Reading an antibody interface with an EVE domain protein

The starting design was an antibody Fv of 226 residues, modelled against a loop-rich face of a bacterial EVE domain-containing protein. All structures and binding outcomes described here were computed, and none was measured.

Target sequence: MAYWLVKSEPDAWSWDQQVKAGAKGTEWTGVRNHTAKLNLMKMKKGDRAFFYHSNEGKNIVGIVEIAREHHPDPTAEAGTPWVVVDIKALEPVPKPVSLEDIKKEPKLKDMALIKLSRLSVQPVTADEWKIVCKMGGVKA

Starting design: VH: QITLKESGPTLVKPTQTLTLTCTFSGFSITVSHFRASWIRQPPGKALEWLALINVNDRTTNNPSLKSRLTVTKDTSKNQVVLTMTNMDPVDTATYYCARLAWEGQYHYWGQGTLVTVSS VL: DIQMTQSPSSLSTSVGDRVTITCRASQGIGFKLAWYQQKPGKAPKLLIYEADYLASGVASRFSGSGSGTDFTFTISSLQPEDVATYFCQQYESYPYTFGQGTKLEIK

Predicted structure:
Amino acid sequence: MAYWLVKSEPDAWSWDQQVKAGAKGTEWTGVRNHTAKLNLMKMKKGDRAFFYHSNEGKNIVGIVEIAREHHPDPTAEAGTPWVVVDIKALEPVPKPVSLEDIKKEPKLKDMALIKLSRLSVQPVTADEWKIVCKMGGVKA
Amino acid sequence: QITLKESGPTLVKPTQTLTLTCTFSGFSITVSHFRASWIRQPPGKALEWLALINVNDRTTNNPSLKSRLTVTKDTSKNQVVLTMTNMDPVDTATYYCARLAWEGQYHYWGQGTLVTVSS
Amino acid sequence: DIQMTQSPSSLSTSVGDRVTITCRASQGIGFKLAWYQQKPGKAPKLLIYEADYLASGVASRFSGSGSGTDFTFTISSLQPEDVATYFCQQYESYPYTFGQGTKLEIK
């Protein structure tokens, strides 16, 4: 099982909207960064990701599961390399974990959320996952 | 093929209300992260951002025009609609609809429609 | 509102020349800057986003750099089809704002 983080502006697609989408989940559309696309292509069904509210909030608010592996982005022109995965909400993070809290934690200093601030779809190591879950009150 | 098409009147008299429609083809405007904007360009001048609407019908209007602007969606027709009240000759411009990428840049634009406001 | 100021307002140069256009933001915008090309009668076309990422299908002669308040757009070797007006745009905060444009012509 691999761990990831996906960023979303709440005005574009919020955690509450992801929860409302239910067990079917949703396609994660609109990604146009090549590194983010490659990360989507590496995801496997059953992988987990932190749902991070970017821009306003700047905190991890939930956990999602990859429900379907990568396939063409329906909002992209034919012949382009853009893909989506389907994600579904698993559980809220009881104590949302802020970017500021992550920056203060020495064991998270190399986390992609800090190092690759421009990347919307990121890997998270198993150790980082456990630490962030503990900070958020999520059972690992 | 993805297209955005603006439609509506090309000539409007001062004080009238303008209604423009943007029809999306090639995908549903109910997809996650859907955001679209209206942007206008007076002849020979810079682009001006008017408003944004997201998948949940939440809108953000340019503060300089916000009381005049209403943006809505009709998901059954796959359309985004701009209504702009109290038109004036200074509002003469080409009006574009555009879709935001996840990152926030505009990667798809309609062809634009010129709206002339004159007596 | 964040004002975007472009320089120069117009530029005339020869095929094969290097073209440089600058854009200054009135306050810091990080990397939240895009560059567009617009030909007469046409909608803008995205070239560069996040200050330096090339949009899909855009020629490699186009590039961008900068962060914070000062940004540069470059065409490494001007081609005849590059005659257009070029705009920067910030997307750090609402309202999103555009530079006034730089009209590029061939001598």

Residues are numbered sequentially along each chain, not by an antibody scheme, and binder residues are marked VH or VL. CDR-H1 and CDR-H2 met the target around E9, D11 and W13, while CDR-H3 reached target G30 and R32. VH I2 and F27 rested on target T75, and several VL side chains surrounded target R118. Each design was built on the best one so far, called the reference, and compared with it.

The first design combined VH F27Y + VH N54S, and its predicted hold on the target was essentially unchanged. In CDR-H1, tyrosine lay against target T75 as phenylalanine had. In CDR-H2, serine kept asparagine's hydrogen bond to the backbone of target D11. Both replacements seemed to do the old job, and neither was carried forward.

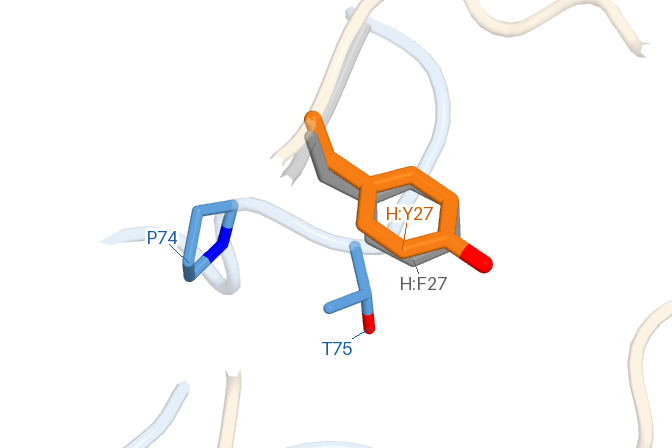
VH F27Y, with the old side chain in gray, the new one in orange, and target P74 and T75 in blue. Only one of the repeated predictions is pictured each time, with dashes for its possible hydrogen bonds; the text counts only contacts that most of the models share.

For VH R99I, in CDR-H3, computed binding was steady. Arginine had touched and hydrogen-bonded to target T75, but it also sat near the like charge of target R32. Isoleucine made no lasting contact, so relief from repulsion may have offset the lost interactions. The reference stayed as it was.

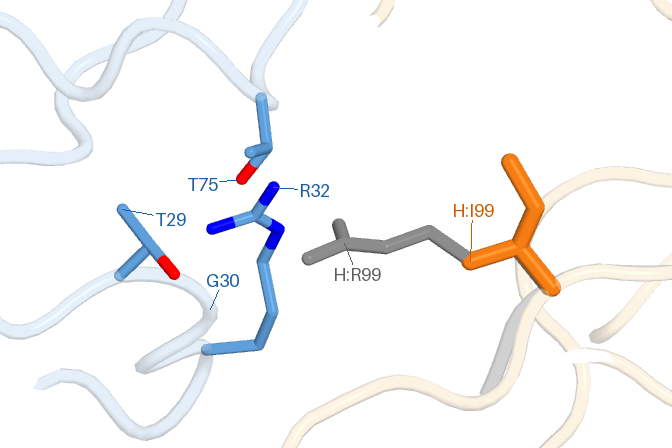
VH R99I beside target T29, G30, R32 and T75.

After VH W102Y, also in CDR-H3, the modelled interface was plausibly as stable as before. Tyrosine preserved tryptophan's hydrogen bonds to the target backbone at K7 and G30, added one at S8, and reached target W28 and V31. The smaller ring appeared to be an adequate substitute, but was not kept.

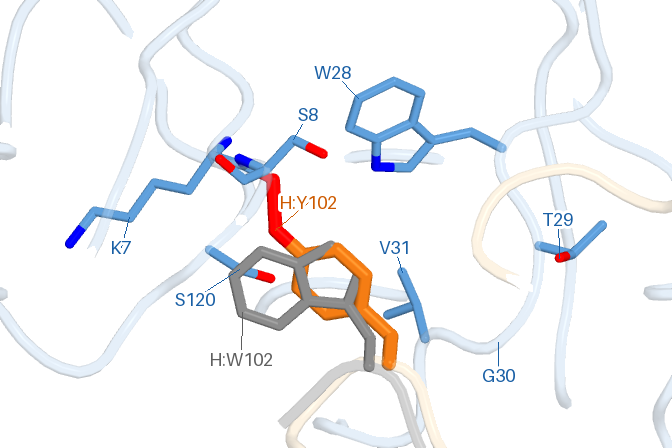
VH W102Y among target K7, S8, W28 to V31, and S120.

The VL Y94T design's predicted engagement with the target likely remained steady. This CDR-L3 tyrosine had only grazed target D11, and threonine had no consistent partner, so there was probably little to lose. Tyrosine stayed.

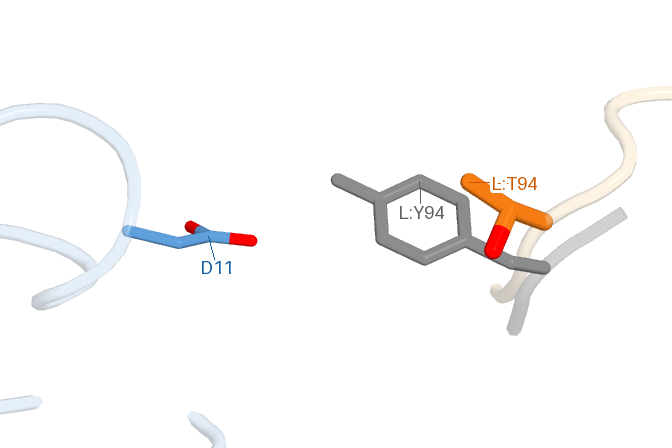
VL Y94T near target D11.

Carrying VH H107Q, the modelled complex appeared as stable as the reference. At this CDR-H3 position, glutamine reproduced histidine's hydrogen bond and close contact with target R32, suggesting that either polar side chain would serve. The starting design remained the reference.

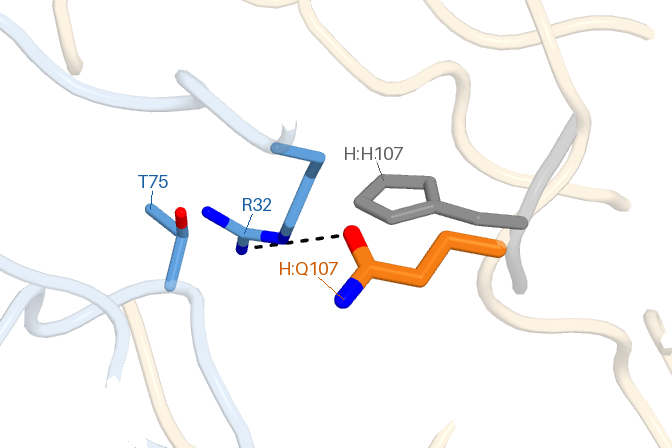
VH H107Q with target R32 and T75.

With VH A101F, in CDR-H3, the binder's predicted hold on the target was stronger. Alanine had scarcely reached target G30 and R32, whereas phenylalanine settled against R32. An aromatic ring offers arginine a broad, favorable surface, which may explain the gain. Elsewhere, VL Y94 gained packing and a hydrogen bond with target D11, while VH W102 let go of target K7 and VH V31 of target T29. This design became the reference.

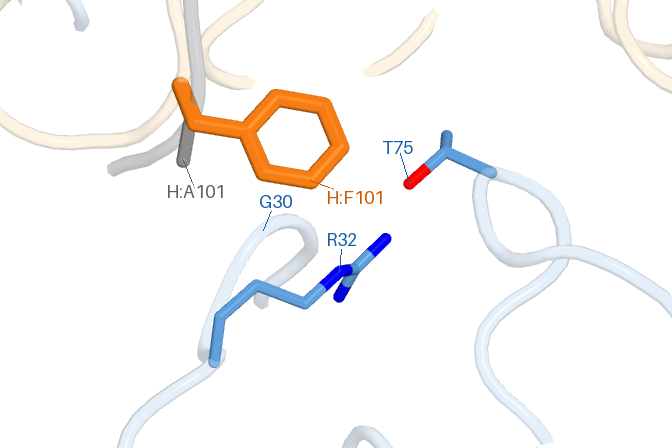
VH A101F with target G30, R32 and T75.

For VH R99G, expected binding was about level. Removing the side chain again gave up both the contacts with target T75 and the positive charge near target R32. VH F101 also shifted from target R32 to T29, a caution against treating that ring's partner as fixed. The substitution was not retained.

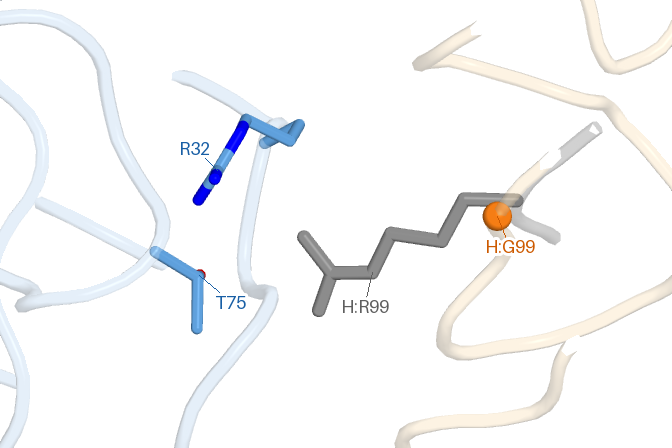
VH R99G near target R32 and T75.

After VH R35K + VL E50N, the interface was predicted to be far less stable. In CDR-H1, arginine had formed salt bridges with target E9 and D11, but lysine, lacking its broad charged tip, bridged only to E9. In CDR-L2, asparagine kept the backbone hydrogen bond to target R118 and pressed against that residue, but removed a negative charge beside it. Poorer charge pairing at either site could have contributed, although these modest changes, accompanied by new hydrogen bonds elsewhere, do not fully explain so large a drop. Both substitutions were discarded.

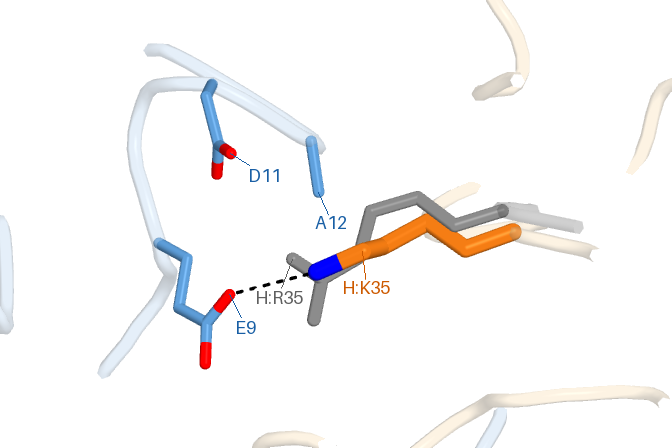
VH R35K with target E9, D11 and A12.

The VL F31Y design's computed engagement likely held steady. Either ring at this CDR-L1 position leaned on target R118, and the added hydroxyl found no hydrogen-bond partner on the target. The reference kept phenylalanine.

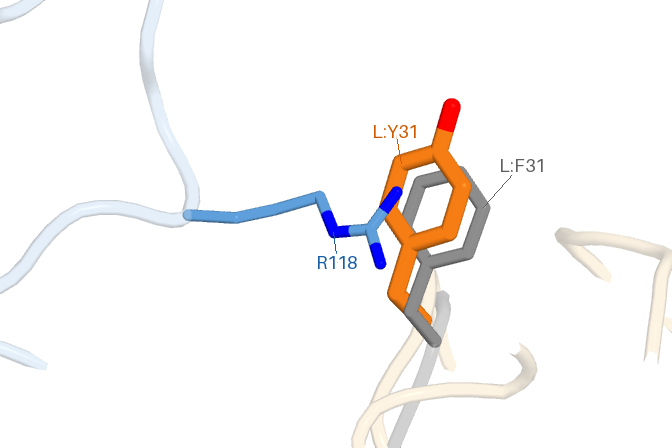
VL F31Y beside target R118.

With VH E103H, in CDR-H3, the predicted complex appeared about as stable as the reference. Glutamate had only brushed target E9, while histidine contacted it and formed a hydrogen bond. Further bonds appeared from VH N56 to target Q17 and from VL K32 to target N55. The contacts do not explain why no gain followed, and the design was set aside.

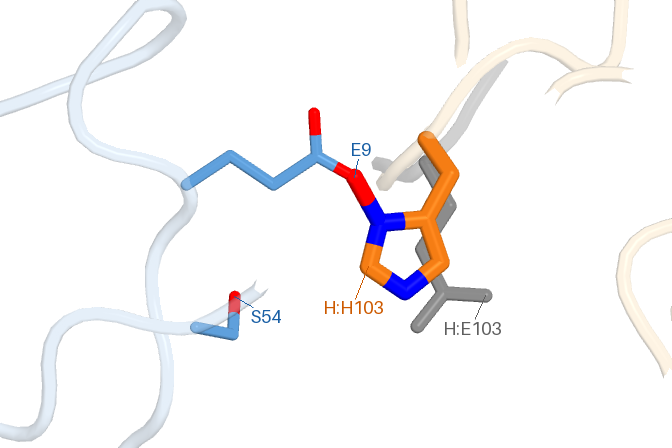
VH E103H with target E9 and S54.

In the VH V31Y design, the modelled hold on the target was much the same. The larger CDR-H1 side chain kept valine's contact with target T75 and extended to P74. That extra surface apparently mattered little, and valine stayed.

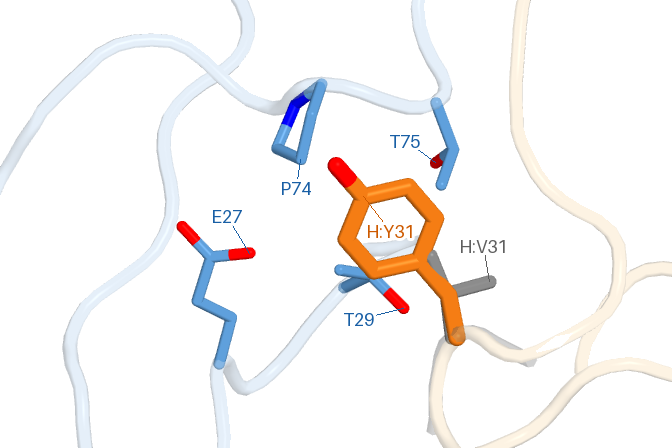
VH V31Y with target E27, T29, P74 and T75.

For VH N54R, predicted binding was higher. Arginine retained the hydrogen bond from CDR-H2 to the backbone of target D11, and added close contact and a salt bridge with the same residue. Asparagine, like the serine tried earlier, had offered only the hydrogen bond, so a long, positive side chain engaging the aspartate was the likely advantage. This design, which also carried VH A101F, became the reference.

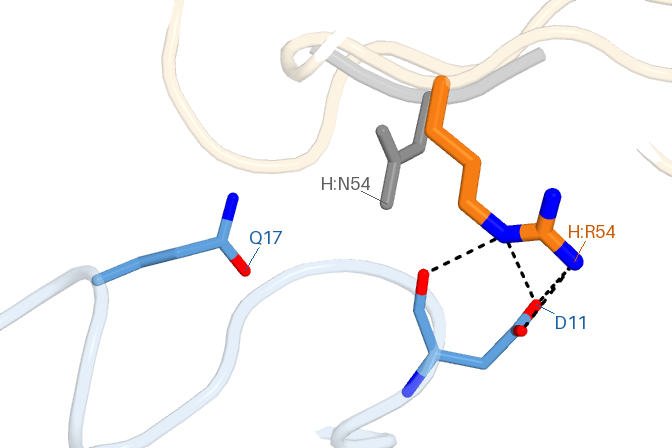
VH N54R with target D11 and Q17.

After VH W102Q + VH H107E, both in CDR-H3, the computed interface was far more stable. In the reference, tryptophan lay against target V31, R32 and S120. Glutamine instead nestled against target W28 and G30, hydrogen-bonded to the backbone of T29, and paired its own backbone with that of G30. Histidine had by now no persistent target contact, whereas glutamate formed a salt bridge with target R32.

Other contacts adjusted too: VH E103 bonded to target S120 and VL S56 to target W82, while VH R35 lost its bridge to target D11. A better fit to the target backbone and a complementary charge are both plausible causes, but neither substitution was tested alone. The pair entered the reference together.

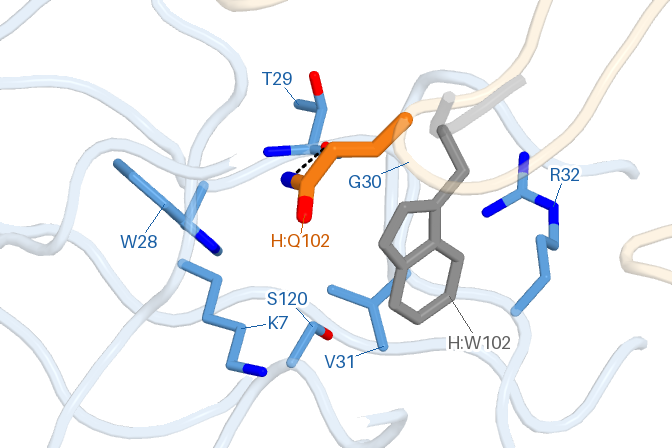
VH W102Q among target K7, W28 to R32, and S120.

The VH Y108N design's predicted engagement likely stayed level. Tyrosine, at the end of CDR-H3, had rested on target E77, while asparagine only skimmed T75 and E77. New contacts from VH F101 and E103 to target G30 may have compensated, or the ring may have contributed little. The reference was unchanged.

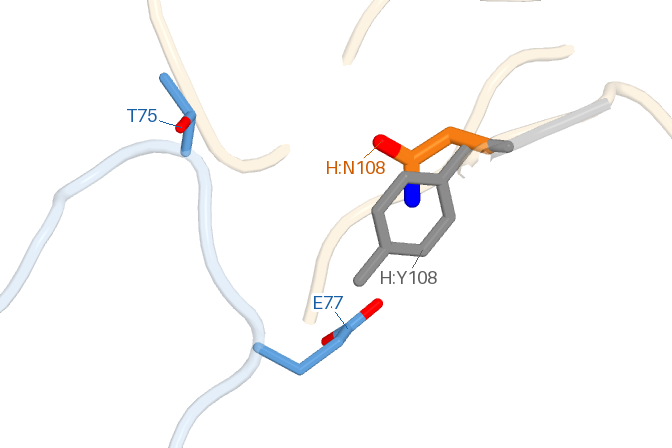
VH Y108N near target T75 and E77.

Carrying VH H33Q + VL Y53D, the modelled complex appeared less stable than the reference. In CDR-H1, histidine had hydrogen-bonded to target S8 and lain against W13 and W28, and glutamine kept only the W13 contact. VH Q102 also lost its contact with target W28 and its backbone bond to G30. In CDR-L2, aspartate traded tyrosine's packing on target R118 for a salt bridge. Loosening around the target tryptophans may have outweighed the new charge pair, though the two substitutions' effects cannot be separated. Neither was kept.

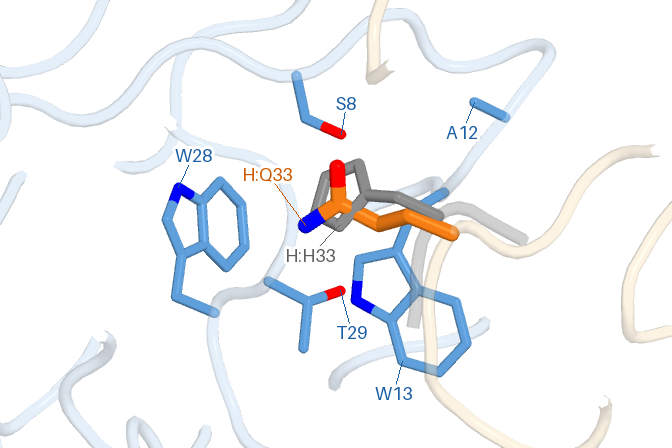
VH H33Q with target S8, A12, W13, W28 and T29.

The best design overall carried A101F + N54R + W102Q + H107E, all in VH, with VL unchanged. It ranked far above the start in predicted binding, and its interface was modelled with confidence.

Final design: VH: QITLKESGPTLVKPTQTLTLTCTFSGFSITVSHFRASWIRQPPGKALEWLALIRVNDRTTNNPSLKSRLTVTKDTSKNQVVLTMTNMDPVDTATYYCARLFQEGQYEYWGQGTLVTVSS VL: DIQMTQSPSSLSTSVGDRVTITCRASQGIGFKLAWYQQKPGKAPKLLIYEADYLASGVASRFSGSGSGTDFTFTISSLQPEDVATYFCQQYESYPYTFGQGTKLEIK

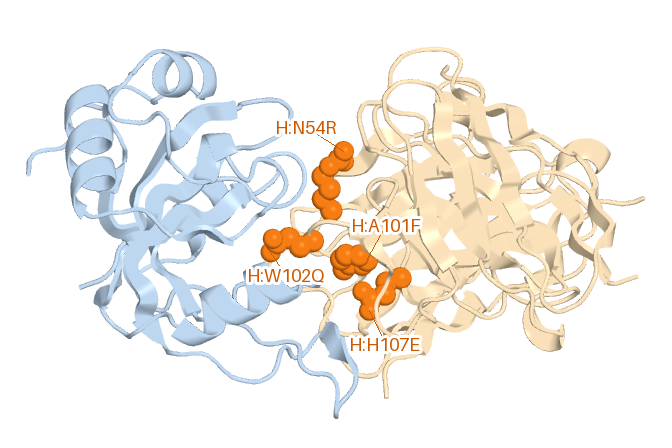
The final complex, with the target in pale blue, the binder in pale orange, and side chains that differ from the start as orange spheres.

For this target, the predictions favor an aromatic ring at VH 101 near target R32 and an arginine at VH 54 to pair with target D11, each supported by a single substitution. They also favor the combination of glutamine at VH 102, along the target backbone at T29 and G30, with glutamate at VH 107 facing target R32. Around these, the favored interface keeps VH H33 against target W13 and W28, VH R35 at target E9, and aromatic and acidic side chains at VL 31, 50, 52 and 53 around target R118.

The changes to avoid are VH R35K + VL E50N and VH H33Q + VL Y53D, at least as pairs. Swapping one aromatic ring for another, enlarging VH 31, or trimming VH 99, VH 108 or VL 94 brought no predicted benefit. Extra contacts alone were not enough: the predictions favor side chains that complement target D11 and the target loop from W28 to R32 in shape, hydrogen bonding and charge.